Tuning a minibinder against a DUF1643 protein

The target is a DUF1643 domain-containing protein from Oscillospiraceae: MPNNNPGNTNVLTGNMKTTAVFSRDGKYRYLLEKEWDETLPKAAIIMIQAGTADTVKMDTTTMLCVTNACDNSFGSISILNLFSSIHSDIPLSDKVNNAMIVRCCDEADKIIFAFGKGKQHLERKLEVLKMLEGYKEKFCCIADKRGRTLFHPLAPQVRREWILVPFQNEVNT

The starting design is a 74-residue minibinder: MKRRLRREIKRLREALTEFFLAVAGELNEIAEKLEKSGISDEKKKRLLDLMNEAFIAPQKASFKKVKELEKAVE

Co-folded model of the target and the binder:
């Protein structure tokens, strides 16, 4: 008896569109975005400083963002940073990065703050929060199972599982 | 007809995005000159903050109107 589904398998195919926006000289990355299901909600994540991942190469942080966004039922993630410089000193002003943050956060259904607590880069953290003040209903951050919040994706406590909770602007505690 | 209108509104959103990125690029060039200007760090920060405010609010307002258009053709 011929079987039109030999081996009793379920064949699935998928696509992932990657969009990256760099400065012309390649020193700054303003966006790394991955999309796999346009029917699902969009996430934007704001971390500290741009890494080297591009449209082909994936770094550990990018892989964790995609995997955990997928596990949280998102269909895309826009990876943004407080600072867009990849290998250089942090510039005093980065207006193109600011414009990209606002654009992506406006389009997103959730904005994930993932730049850690404390005084490190506090002025820039507060600047970004001020830019996004009209989007507070979308604000969330990464928590662990013990209820600590505002983790970066590389933190050991949250690498394998994100718990997304409302973000209440507690960057200086 | 609705699908054609949705596609045109998407193109508008893309055009506005390109416009504000271009404005931000020009502001970055001005900010670089400000860094080399010799004025005080306090005044530089104030001027950079004003430049940021002058373009961020219009950008958000434009995207809000695009969202209103998207809802209207829904």
């Amino acid at each position: 008896m011929p079987n039109n589904n030999p081996g009793n398998t379920n064949v699935l195919t998928g696509n992932m569109k990657t969009t990256a926006v760099f400065s012309r000289d390649g020193k700054y990355r303003y966006l790394l975005e991955k999309e796999w299901d346009e029917t699902l909600p969009k996430a934007a994540i704001i971390m500290i400083q741009a890494g080297t991942a591009d449209t082909v190469k994936m770094d550990t942080t990018t892989m964790l963002c995609v995997t955990n966004a997928c596990d949280n039922s998102f269909g895309s993630i826009s990876i943004l940073n407080l600072f867009s410089s990849i290998h250089s000193d942090i510039p005093l002003s980065d207006k193109v990065n600011n414009a990209m943050i606002v654009r992506c956060c406006d389009e997103a259904d959730k904005i994930i703050f993932a730049f850690g607590k404390g005084k490190q880069h506090l002025e820039r953290k507060l600047e970004v929060l001020k830019m996004l003040e009209g989007y507070k209903e979308k604000f969330c951050c990464i928590a662990d199972k013990r209820g600590r919040t505002l983790f970066h994706p590389l933190a050991p406590q949250v690498r394998r599982e994100w718990i997304l909770v409302p973000f209440q602007n507690e960057v200086n505690t | 007809m609705k699908r054609r209108l949705r596609r045109e509104i998407k193109r508008l959103r893309e055009a506005l995005t390109e416009f504000f990125l271009a404005v931000a690029g020009e502001l970055n060039e001005i900010a670089e000159k400000l860094e080399k200007s010799g004025i005080s760090d306090e005044k530089k920060k104030r001027l950079l903050d004003l430049m940021n405010e002058a373009f961020i609010a219009p950008q958000k307002a434009s995207f809000k109107k695009v969202k209103e258009l998207e809802k209207a053709v829904e």

Two binder helices lie across a mostly helical site formed by target residues within L92 to E107 and E123 to Y135. The target's nonpolar A99, M100, V102 and M131 sit among charged residues such as K95, D106 and K130. All structures and binding effects here are computed estimates, untested by experiment. Each mutant is made from the working design, meaning the best design so far, and compared with it.

What does N52D+Q59I do to binding?

Prediction: It weakens binding, so the starting design stays. On helix 2, N52 hydrogen-bonds to target N98, and Q59 to the backbone of target A99. Aspartate instead forms a salt bridge with target K95, while isoleucine, whose side chain cannot hydrogen-bond, finds no lasting partner. The binder shifts, and its K45 loses a salt bridge to target E123.

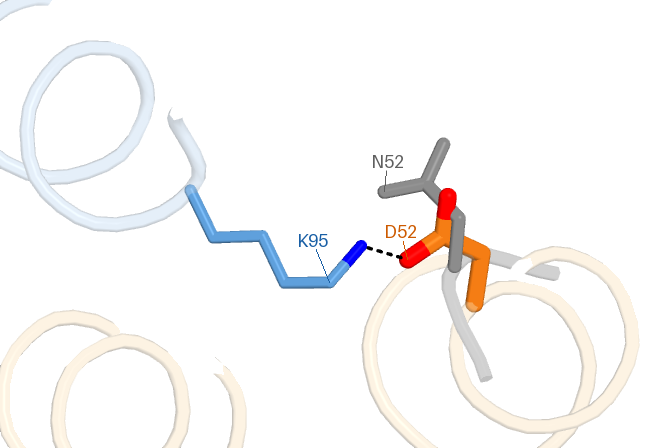
N52D beside target K95, with the old binder overlaid on the new pose, the old side chain gray, the new one orange and the target blue. Only one of the repeated predictions is pictured each time, with dashes for its possible hydrogen bonds; the text follows the consensus of the predictions, so the two can differ.

Imagine a binder that differs from the working design only by I56V. How would its affinity compare?

Prediction: Much lower, and I56 is retained. This helix 2 isoleucine rests against target N98, V102 and M131. Valine is just one carbon smaller, yet the mutant cannot be placed reliably on the target, suggesting that this patch needs a close nonpolar fit.

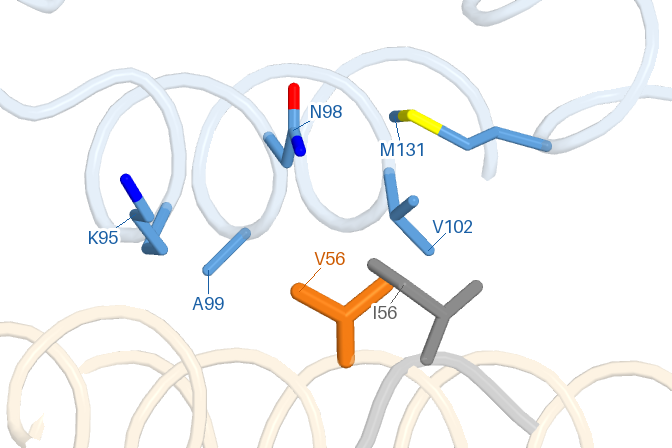
I56V among target N98, V102 and M131.

Would L21S+N28G help or hurt the interaction?

Prediction: Hurt, badly, and both mutations are dropped. On helix 1, L21 lies against target M100, while N28 touches target D94 and hydrogen-bonds to the backbone of target K95. The mutant has no dependable binding pose. The smaller residues probably give up both nonpolar and polar contact, but their effects cannot be separated.

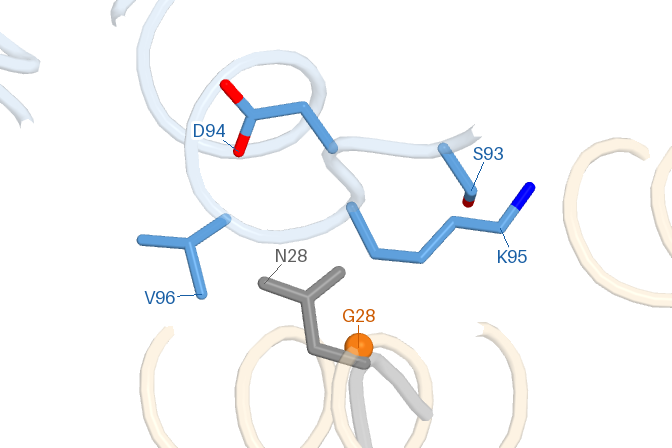
N28G near target D94 and K95, with the mutant overlaid on the earlier pose.

What does A24G do to binding?

Prediction: It strengthens binding, and G24 enters the working design. Alanine on helix 1 presses against target K95 and V96, which glycine only grazes, and binder N52 gains contact with K95. Glycine usually destabilizes a helix, but removing the methyl group here may let neighboring residues settle more comfortably.

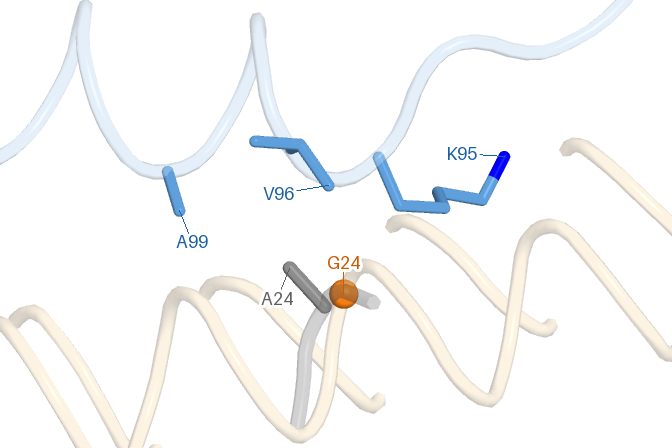
A24G beside target K95, V96 and A99.

Picture the working design with Q59L+K60T. How would its affinity compare?

Prediction: Far lower, so neither is kept. Leucine preserves Q59's contact with target A99 and V102 but lacks its hydrogen bond. Threonine seems too short to replace K60's bonds to the backbone of target M131 and E133. The binder moves, and its K67 loses a salt bridge to target D106.

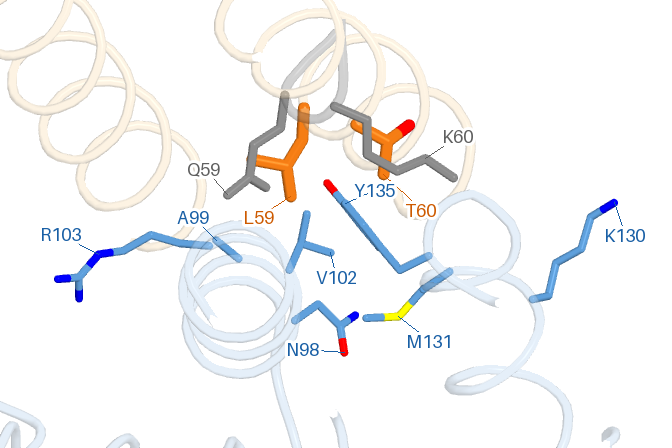
Q59L+K60T with target A99, V102, M131 and Y135.

Would E35Y+F63Y help or hurt?

Prediction: Help, and both carry forward. On helix 1, E35 touches target L92, whereas Y35 makes no consistent contact. On helix 2, Y63 covers target V102, R103 and D106 as phenylalanine does, and its hydroxyl may suit those partly charged surroundings. Binder N28 also gains a hydrogen bond to target D94, though some packing on target K95 is lost. Neither mutation can be credited alone.

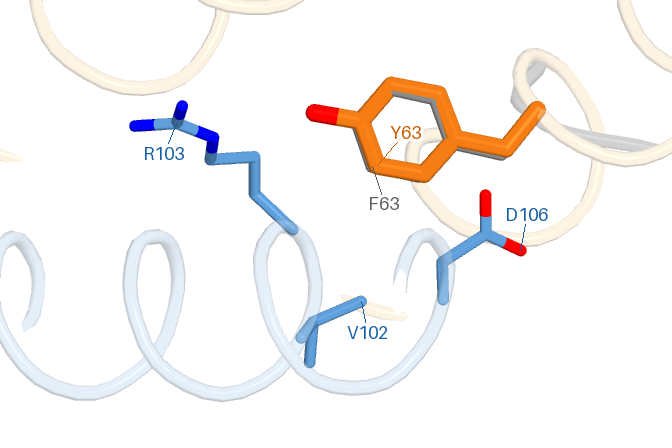
F63Y against target V102, R103 and D106.

What does R13K do to binding?

Prediction: Nothing notable; binding holds steady and R13 stays. Either side chain reaches from helix 1 to form a salt bridge with target D106, so positive charge in either form appears to serve.

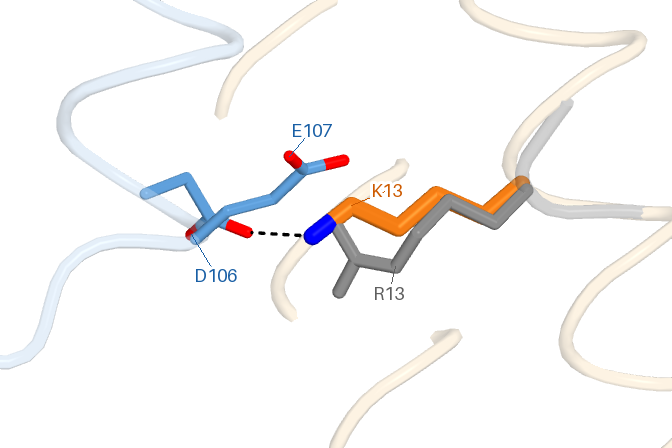
R13K near target D106 and E107.

Suppose the working design carries L48T+K60N. How would its affinity compare?

Prediction: Much lower, and the pair is discarded. On helix 2, the backbone of L48 hydrogen-bonds to target K95, which T48 scarcely reaches. N60 keeps the bond to target M131 and adds one to target Y135, but loses lysine's bond to E133 and its packing against V102 and Y135 on the target. Lysine's length may matter, as may threonine's poorer fit to a helix.

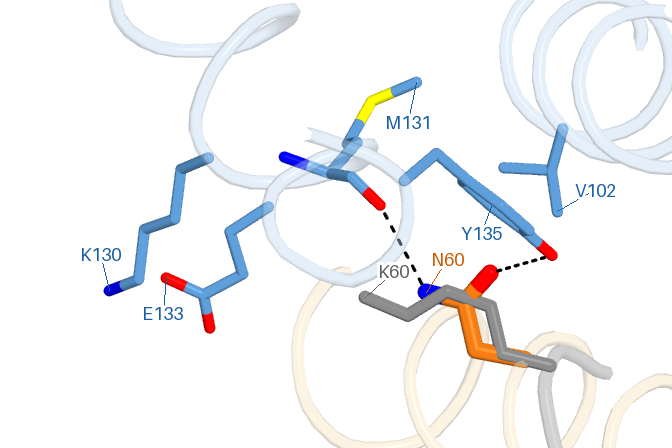
K60N with target V102, M131, E133 and Y135.

Would L21A+N28R help or hurt the interaction?

Prediction: Hurt, severely, leaving the working design unchanged. L21 covers target A99 and M100, and N28 hydrogen-bonds to target D94 and K95. No trustworthy pose emerges for the mutant. Alanine may be too small for the nonpolar patch, and arginine too long to reproduce asparagine's bonds.

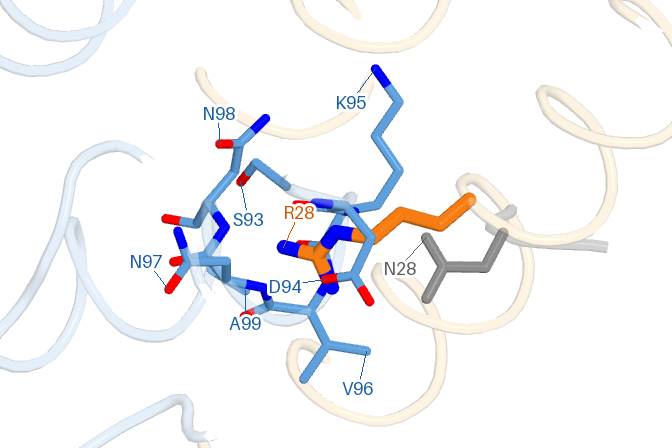
N28R near target S93 to A99, with the mutant overlaid on the earlier pose.

What does A31D+K67R do to binding?

Prediction: It strengthens binding, and both join the working design. A31 on helix 1 has no regular partner, but aspartate hydrogen-bonds to target S93 and pairs with the positive charge of target K95. On helix 2, R67 keeps the salt bridge to target D106 and trades a bond to its backbone for packing. Binder Y35 now meets target L92. The new aspartate contacts are a plausible explanation, although arginine may contribute too.

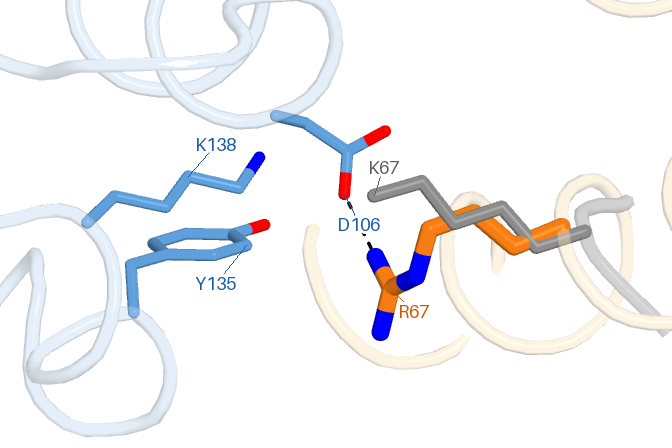
K67R with target D106, Y135 and K138.

Imagine changing the working design only by F55L. How would its affinity compare?

Prediction: Roughly unchanged, so F55 remains. The helix 2 ring lies against target K95 and A99, while leucine reaches only K95. Binder N28 switches a hydrogen bond from target D94 to S93. A somewhat smaller nonpolar side chain seems adequate here.

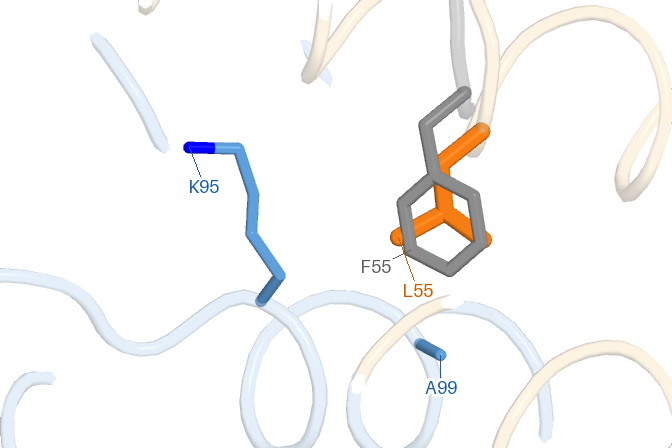
F55L beside target K95 and A99.

Would N52Q+Q59A help or hurt?

Prediction: Hurt, and neither is adopted. Q52 keeps asparagine's hydrogen bond to target N98 and also touches target M131. Alanine at 59 loses the bond to target A99 and only brushes target V102. That loss looks the likelier cause, but binder N28 also loses its bond to target D94, and neither mutation is tested alone.

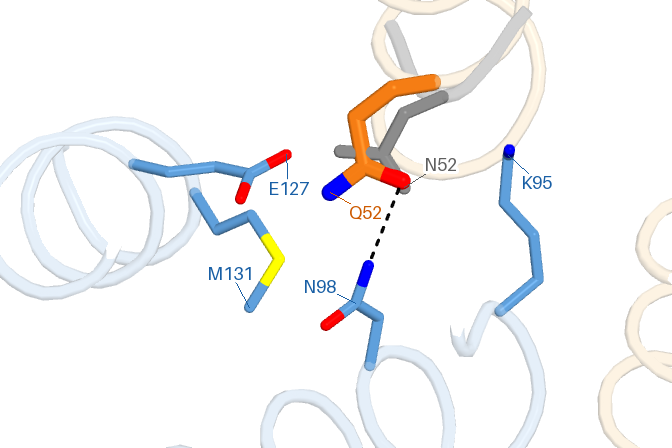
N52Q with target K95, N98, E127 and M131.

What does I56L+Y63F do to binding?

Prediction: It weakens binding, so I56 and Y63 stay. Leucine meets the same target residues as isoleucine, although it branches differently. F63 lacks tyrosine's contact with target V102, and binder K60 loses its bond to target E133. Either conservative change could be disturbing the fit of helix 2.

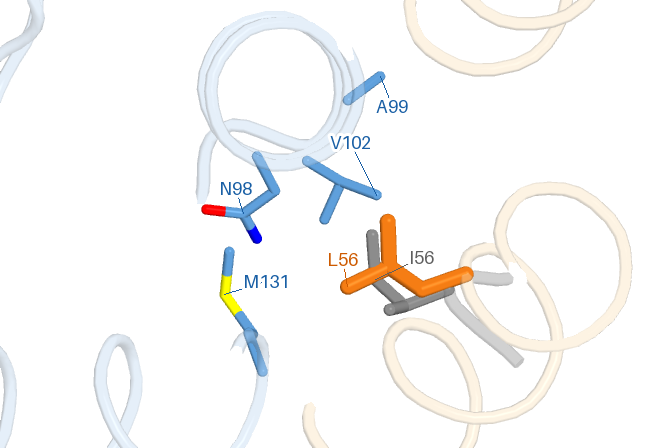
I56L among target N98, A99, V102 and M131.

Consider a version with N28Y+N52F. How would its affinity compare?

Prediction: Far lower, and both asparagines remain. Y28 makes no sustained contact where N28 bonds to target D94 and K95. F52 leans on target M131 but cannot supply the hydrogen bond to target N98. Aromatic bulk appears a poor substitute for these short polar links.

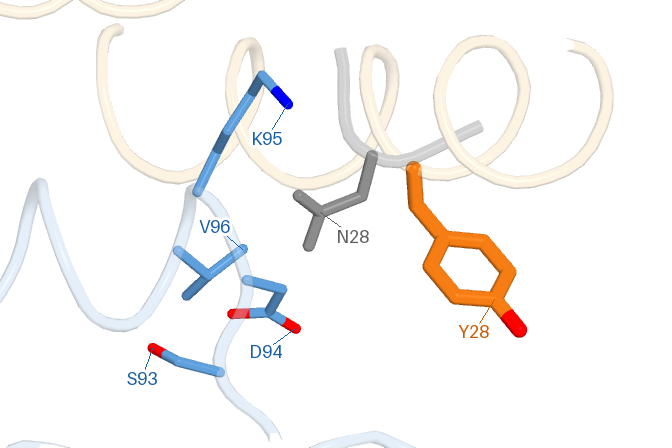
N28Y near target S93, D94, K95 and V96.

Would D31E+I56Y help or hurt the interaction?

Prediction: Hurt, greatly, and the pair is set aside. E31 preserves aspartate's links to target S93 and K95. Y56 gains a hydrogen bond to target N98 but leaves target V102, and binder K45 loses its salt bridge to target E123. Given the sensitivity to I56V, an ill-fitting tyrosine is the likelier cause, though this remains an inference.

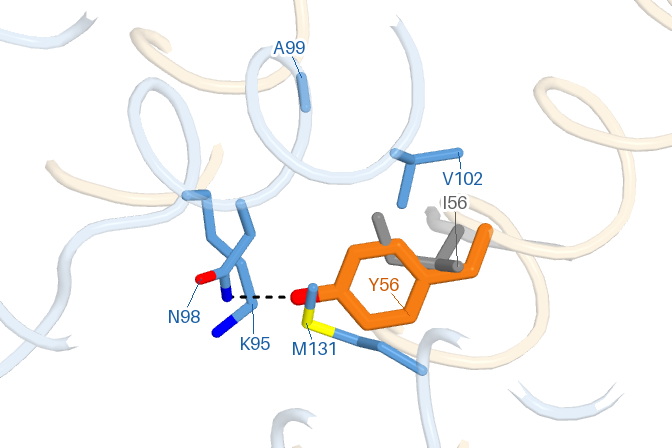
I56Y with target K95, N98, V102 and M131.

The best design combines A24G+A31D+E35Y+F63Y+K67R and is predicted to bind far better than the start, with a confidently modeled interface: MKRRLRREIKRLREALTEFFLAVGGELNEIDEKLYKSGISDEKKKRLLDLMNEAFIAPQKASYKKVRELEKAVE

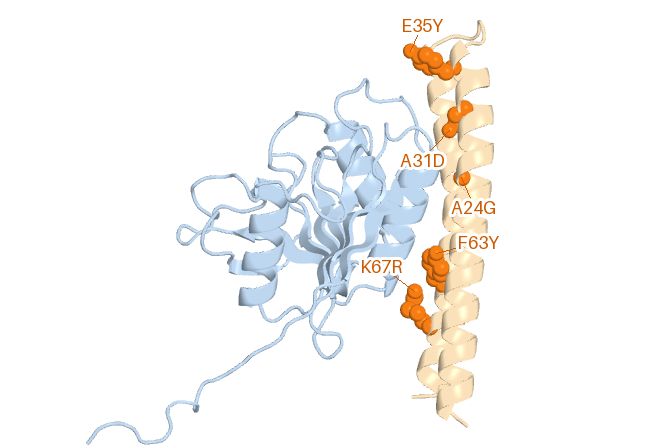
The final complex, with the target pale blue, the binder pale orange and side chains that differ from the start as orange spheres.

The predictions favor a closely fitted nonpolar center. Binder I56, against target V102 and M131, has the clearest support, since even valine alone is very costly. Position 55 accepts phenylalanine or leucine, L21 covers target A99 and M100, and glycine is preferred to alanine at 24.

Around that center, they favor side chains that reach specific polar partners on the target: N28 for D94 and the K95 backbone, N52 for N98, Q59 for the A99 backbone, and K60 for the M131 and E133 backbone. At the edges, they favor aspartate at 31 facing target K95, with tyrosine at 63 and positive charges at 13 and 67 near target D106. Most of this evidence comes from paired mutations, so individual contributions are uncertain. The changes to avoid, by these predictions, are reshaping I56, shrinking L21 or K60, and trading the hydrogen-bonding side chains for nonpolar or bulky ones.